The target is the NinB protein.

Target sequence: MEAEFLFHETTKDAAWQHLKEALATNKPHRVIIKPWKSTRSLSQNATFHMWCGEISKYLCDNGSKFTPETVKEMLKHTFLGYEVTEMIDATTQHTERVRTMRKTSKLDAGEMFHFMGQVERWATGIGCFVTIPENSEYMKLKREQDA

Starting binder sequence: GKSQKELVEEAASIVKKALKKNKDNPKALTKVAKDEKYVKELEKLVKKMSSKSYEKLKKELKKYVKNSKAGMIFLFDLFFKLDKAKIKADNDDQ

Here is the predicted structure of the unmutated complex.
Amino acid sequence: MEAEFLFHETTKDAAWQHLKEALATNKPHRVIIKPWKSTRSLSQNATFHMWCGEISKYLCDNGSKFTPETVKEMLKHTFLGYEVTEMIDATTQHTERVRTMRKTSKLDAGEMFHFMGQVERWATGIGCFVTIPENSEYMKLKREQDA
Amino acid sequence: GKSQKELVEEAASIVKKALKKNKDNPKALTKVAKDEKYVKELEKLVKKMSSKSYEKLKKELKKYVKNSKAGMIFLFDLFFKLDKAKIKADNDDQ
């Protein structure tokens, strides 16, 4: 299993969970930690996950305990929404239509940028000023929009 | 039963009362959002609302708290719970 993510104060718990899963396989794994270089852009997904950690910390510091994973789920619920999925109930063999939360992995770059813009504005509204890395795809798209 | 307007007004009253009682107190508002009885009372009203009425409720409450950080955080938590209950109820009606 191969995984990559930004290793940051706000994402460290996710990294630890992945490492624990690797240990559970009882197979040796290679772990590589590299400094993030300014010449490589930070993906929209990586920036968004970092924001979930920052928002989680902000809310906790203000007396409202939410994990980064819970914040992610709540933000997707609030600003991304749901889609209808057809499923077969294994017990009854009947087809059911179920509303399921949309996945950020299925958004194109423009849709993801719009979604992240809504998150940034909401966070600013509660006093949480999320970090926008200068070398991120989100910052690149924001400059293009403003030009 | 109650009209859509009456449902929205009742739910809005219940939420605004909590916001007014606990103004600028995020810890107290967090306790309210985690109170099962409080949330279930609101869920009962929301489940009877049409989608349009529920969206009107949310819009009214968002305007009510737009200048209150504690209120905005409270609604973020509360709407997450109420939305999930509404979606579950809509799915169960199929």

All structures and binding outcomes here are computed predictions, and none has been measured.

## Mutant 1

In the starting binder, the first template, Thr30 on helix 2 hydrogen-bonds to target Ser64, and Asp77 on helix 5 rests against target Phe66. What does Thr30Gly + Asp77Glu do?

Result: Predicted binding is about the same, so the template stays. Gly30 makes no lasting contact, while Glu77 still meets Phe66. The hydrogen bond seems dispensable, unless Glu77 offsets its loss.

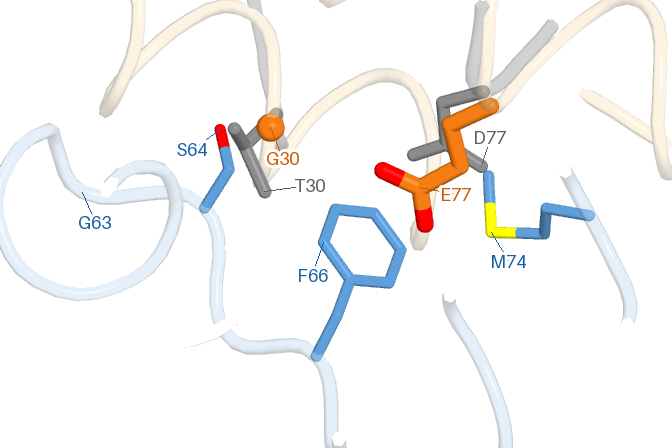
Thr30Gly + Asp77Glu near target Ser64, Phe66 and Met74, with old side chains gray, new ones orange and target residues blue. In every panel, a dashed line is a polar contact in that particular model; the text counts only contacts that most of the models share.

## Mutant 2

On helix 5, Ile73 touches target Leu59 and Ile126, and Phe76 sits against target Met74, Leu75 and Trp122. How does Ile73Phe + Phe76Met fare?

Result: Predicted binding is weaker, and the template is kept. The binder can no longer be placed reliably. Both replacements are hydrophobic, so shape probably matters here, though neither mutation can be blamed alone.

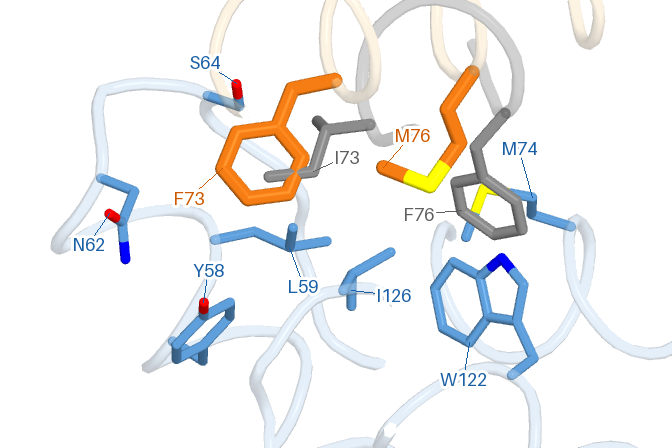
Ile73Phe + Phe76Met with target Leu59, Met74, Trp122 and Ile126.

## Mutant 3

Pro26 on helix 2 grazes target Asn62 and Ser64, while Phe80 on helix 5 lies against target Glu73, Met74 and His77. What follows from Pro26Val + Phe80Tyr?

Result: Predicted binding is much stronger, and this mutant becomes the template. Val26 settles against Asn62. Tyr80 keeps the ring's contacts and adds a hydrogen bond to Glu73. Either the firmer contact or the added hydroxyl could contribute.

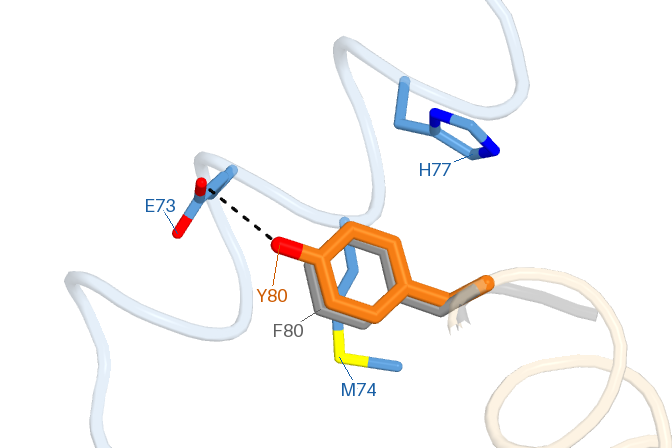
Phe80Tyr with target Glu73, Met74 and His77.

## Mutant 4

Phe79 on helix 5 only brushes target His77. Does Phe79Asp make a difference?

Result: The mutant has much weaker predicted binding and is dropped. Asp79 is just as marginal to His77, while binder Lys69 gains a hydrogen bond to target Tyr58 and binder Met72 reaches target Trp122. These contacts do not explain the loss.

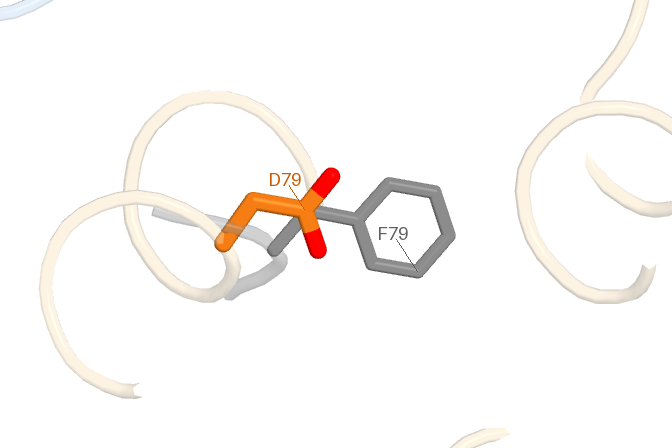
Phe79Asp, with no target residue near enough to draw.

## Mutant 5

Binder Thr30 both touches and hydrogen-bonds to Ser64 in a target loop. What happens with Thr30Asp?

Result: Computed binding hardly changes, and Thr30 stays. Asp30 keeps both interactions, suggesting that another short polar side chain can serve here.

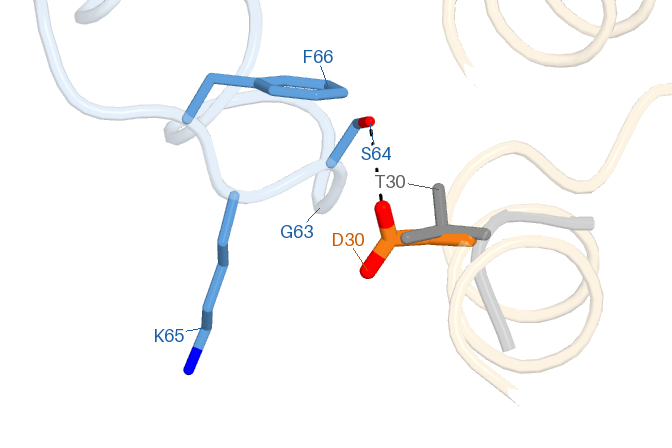
Thr30Asp beside target Gly63, Ser64, Lys65 and Phe66.

## Mutant 6

Binder Tyr80 lies along Glu73, Met74 and His77 of a target helix, hydrogen-bonding to Glu73. What is the effect of Tyr80Asn?

Result: Binding is predicted to be far weaker, so Tyr80 remains. No dependable bound arrangement emerges. Asparagine can form hydrogen bonds but is probably too short to cover the surface under the ring.

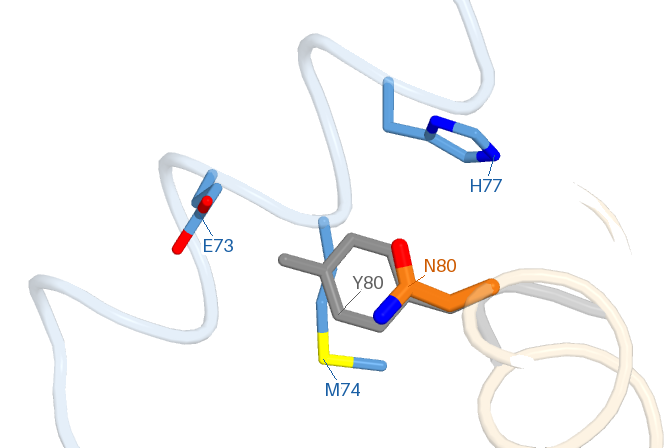
Tyr80Asn overlaid on the template's pose, with target Glu73, Met74 and His77.

## Mutant 7

Tyr80Ser puts a different hydroxyl-bearing residue where tyrosine meets target Glu73, Met74 and His77. How does it compare?

Result: Much weaker predicted binding leaves the template in place. Ser80 touches only Met74, and the hydrogen bond is gone. A hydroxyl apparently cannot substitute for the ring's reach and breadth.

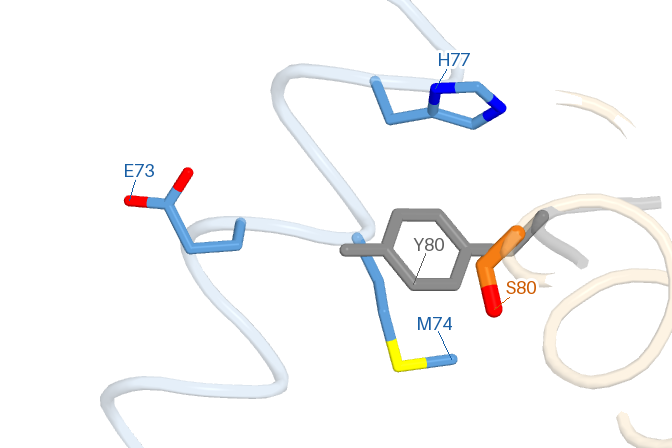
Tyr80Ser with target Glu73, Met74 and His77.

## Mutant 8

Asp83 on helix 5 contacts target His77 and hydrogen-bonds to it. What does Asp83Phe do?

Result: Modelled binding is much weaker, and the mutation is discarded. Phe83 touches target His77, Tyr82 and Met101 but loses the hydrogen bond. Binder Ser51 and Lys69 gain hydrogen bonds to target Arg99 and Tyr58 respectively, binder Met72 meets target Trp122, and binder Thr30 loses its packing against target Ser64. Such scattered changes suggest that the bulky ring shifts the binder into a poorer fit.

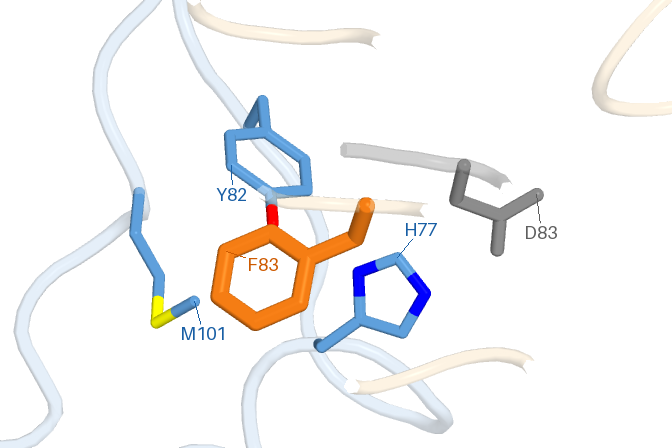
Asp83Phe with target His77, Tyr82 and Met101.

## Mutant 9

Binder Thr30 sits hydrogen-bonded against target Ser64. How does Thr30Arg fare?

Result: Predicted binding becomes far weaker, so Thr30 is retained. The binder's placement is now uncertain. Arginine's length or positive charge may be hard to accommodate beside this loop, where smaller residues are tolerated.

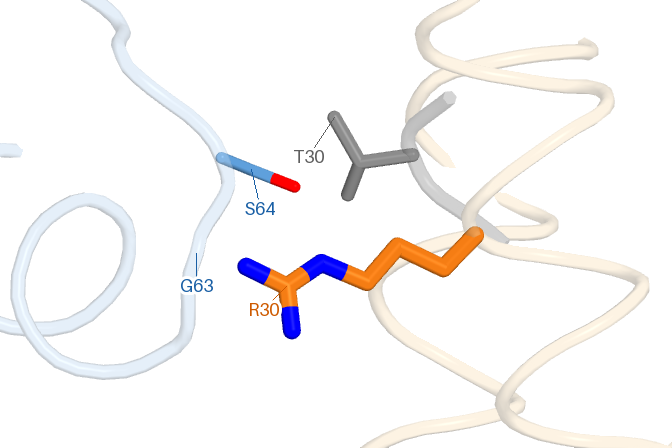
Thr30Arg beside target Gly63 and Ser64.

## Mutant 10

Tyr80Gln places a flexible amide where the binder's ring contacts target Glu73, Met74 and His77. What is the outcome?

Result: The template stands, as predicted binding is much weaker and the complex has no reliable geometry. Together with asparagine and serine, glutamine suggests that polar groups cannot replace an aromatic face here.

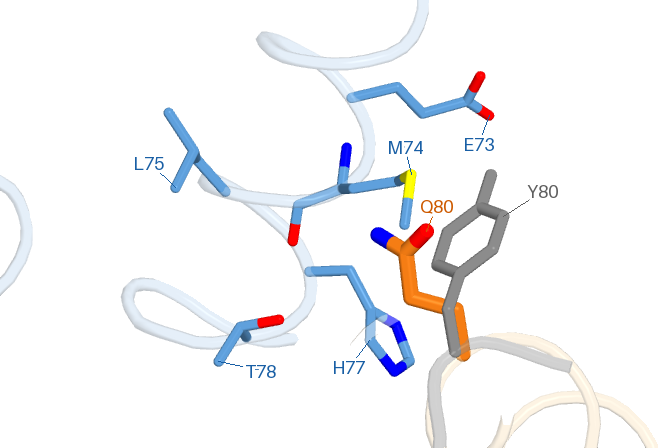
Tyr80Gln overlaid on the template's pose, with target Glu73, Met74, His77 and Thr78.

## Mutant 11

Binder Thr30 hydrogen-bonds to target Ser64, and binder Asp77 leans on target Phe66. What comes of Thr30Ser + Asp77Glu?

Result: Predicted binding is essentially unchanged, and neither mutation is adopted. Ser30 touches Ser64 without the hydrogen bond, Glu77 reaches target Met74 as well as Phe66, and binder Lys27 meets target Gly63. These conservative swaps seem to preserve the fit.

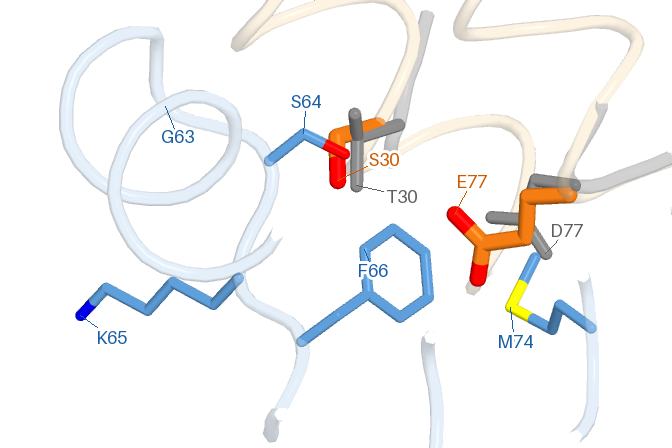
Thr30Ser + Asp77Glu with target Gly63, Ser64, Phe66 and Met74.

## Mutant 12

Binder Ile73 nestles against target Leu59 and Ile126, and binder Asp77 against target Phe66. What does Ile73Lys + Asp77Ile do?

Result: With far weaker predicted binding, this mutant is set aside. It has no trustworthy docked position. Placing lysine's charge against hydrophobic residues is a likely cost, but removing the acid at position 77 may also matter.

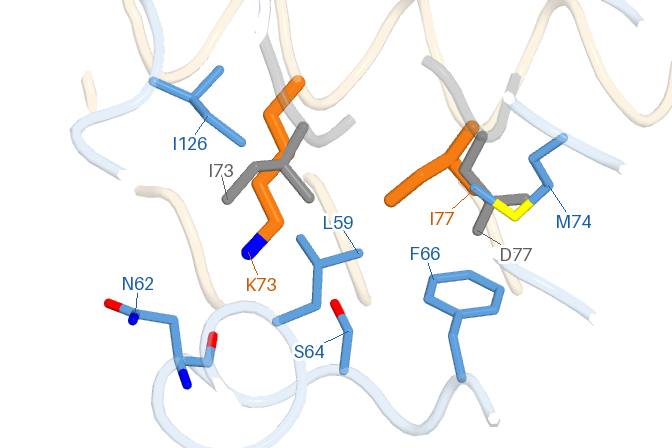
Ile73Lys + Asp77Ile with target Leu59, Phe66, Met74 and Ile126.

## Mutant 13

The template still pairs Thr30 with target Ser64 and Asp77 with target Phe66. How does Thr30Ser + Asp77Phe compare?

Result: Computed binding is weaker, and the template holds. Ser30 keeps the hydrogen bond, and Phe77 touches target Phe66 and Met74. Binder Lys27 and Phe76 gain contacts with target Gly63 and Thr78 respectively. Mutant 11 differs only in having Glu77, which points to Phe77 as the cause, although the contacts do not show why.

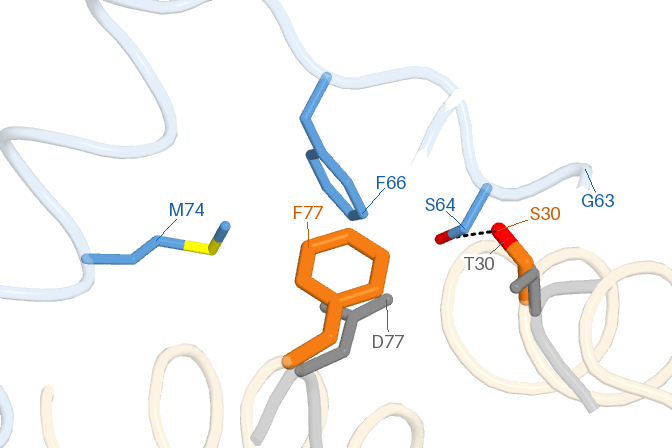
Thr30Ser + Asp77Phe with target Gly63, Ser64, Phe66 and Met74.

## Mutant 14

Binder Asp83 rests on target His77 and forms a hydrogen bond with it. What is the effect of Asp83Gly?

Result: Binding is predicted to be much stronger, making this the new template. Gly83 scarcely reaches His77, but a backbone hydrogen bond appears between binder Phe79 and that histidine. Removing the side chain may let helix 5 seat more closely, which would also fit the poor showing of bulky Phe83.

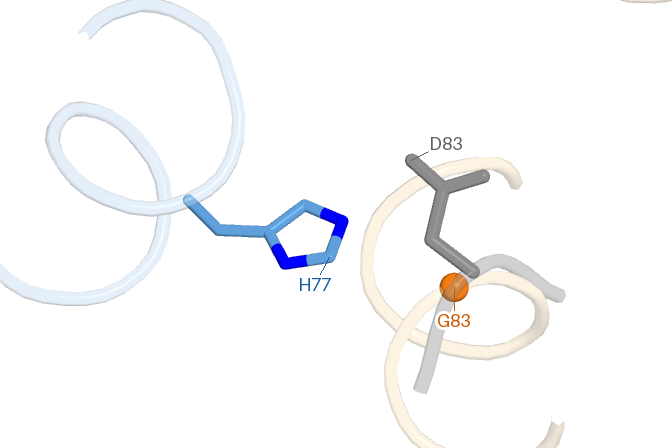
Asp83Gly beside target His77.

## Mutant 15

Binder Phe76 fits against target Met74, Leu75 and Trp122. What happens with Phe76His?

Result: Predicted binding is much weaker, so Phe76 stays. The bound arrangement becomes uncertain. Histidine is aromatic, but its smaller, more polar ring probably suits this hydrophobic patch poorly.

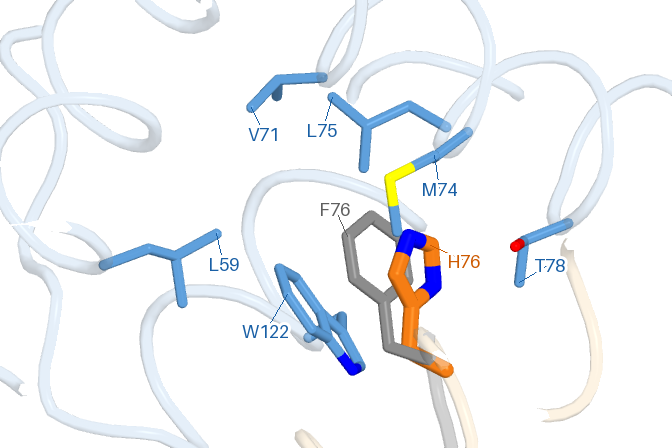
Phe76His overlaid on the template's pose, with target Met74, Leu75 and Trp122.

## Mutant 16

Phe76Ser changes the same binder residue, the partner of target Met74, Leu75 and Trp122. How does it fare?

Result: Modelled binding is again far weaker, and the template is unchanged. The binder cannot be positioned with confidence. Small, polar serine presumably leaves empty the hydrophobic space that phenylalanine fills.

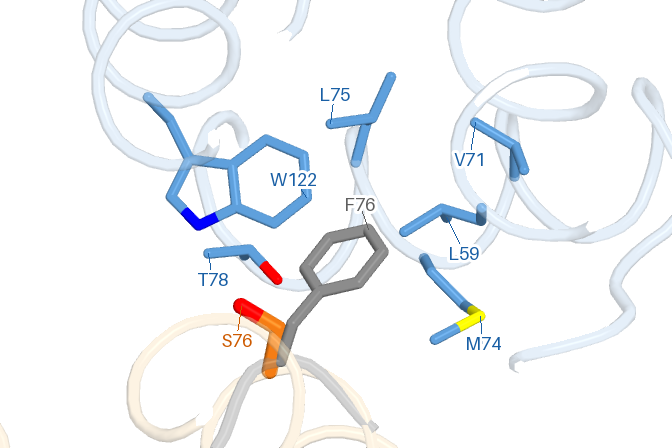
Phe76Ser overlaid on the template's pose, with target Met74, Leu75 and Trp122.

## What the predictions favor

The best design is mutant 14, which carries Pro26Val + Phe80Tyr + Asp83Gly and has much stronger predicted binding than the starting binder.

Final sequence: GKSQKELVEEAASIVKKALKKNKDNVKALTKVAKDEKYVKELEKLVKKMSSKSYEKLKKELKKYVKNSKAGMIFLFDLFYKLGKAKIKADNDDQ

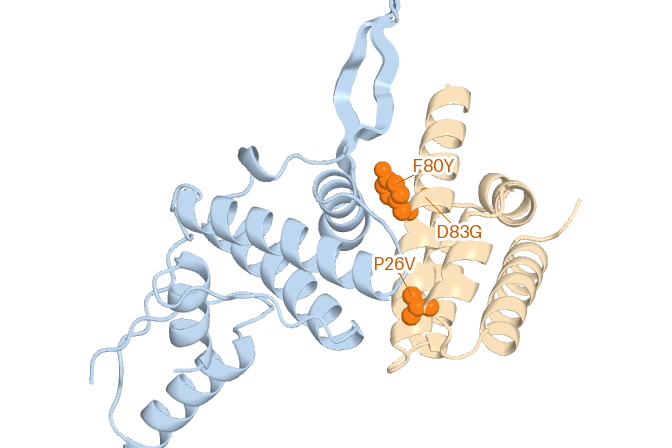
The final complex, with the target pale blue, the binder pale orange and side chains that differ from the start as orange spheres.

Binder helix 5 carries most of the interface. The predictions favor phenylalanine at 76 against target Met74, Leu75 and Trp122, and tyrosine at 80 against target Met74 and His77. Tyr80's hydrogen bond to target Glu73 is absent from the final model, so its ring may be the more important feature. Hydrophobic Ile73, against target Leu59 and Ile126, also appears worth keeping, though it is changed only in pairs. Glycine is favored at binder position 83, apparently leaving room for target His77, and either aspartate or glutamate serves at binder position 77.

Farther along the binder, Ile87 touches target Tyr82 and Arg99, Asp90 forms a salt bridge with Arg99, and Asn91 and Gln94 hydrogen-bond to the backbone of a target strand, although no mutant tests these residues. On helix 2, the predictions support a small residue at 30 and are compatible with Val26, whose contribution is never separated from that of Tyr80.

The binder changes to avoid, by these predictions, are smaller polar residues at 76 or 80, aspartate at 79, arginine at 30, phenylalanine at 77 or 83, and probably a charge at 73. Extra contacts alone do not ensure stronger predicted binding: this target appears to favor well-fitted rings at 76 and 80, with open space at 83.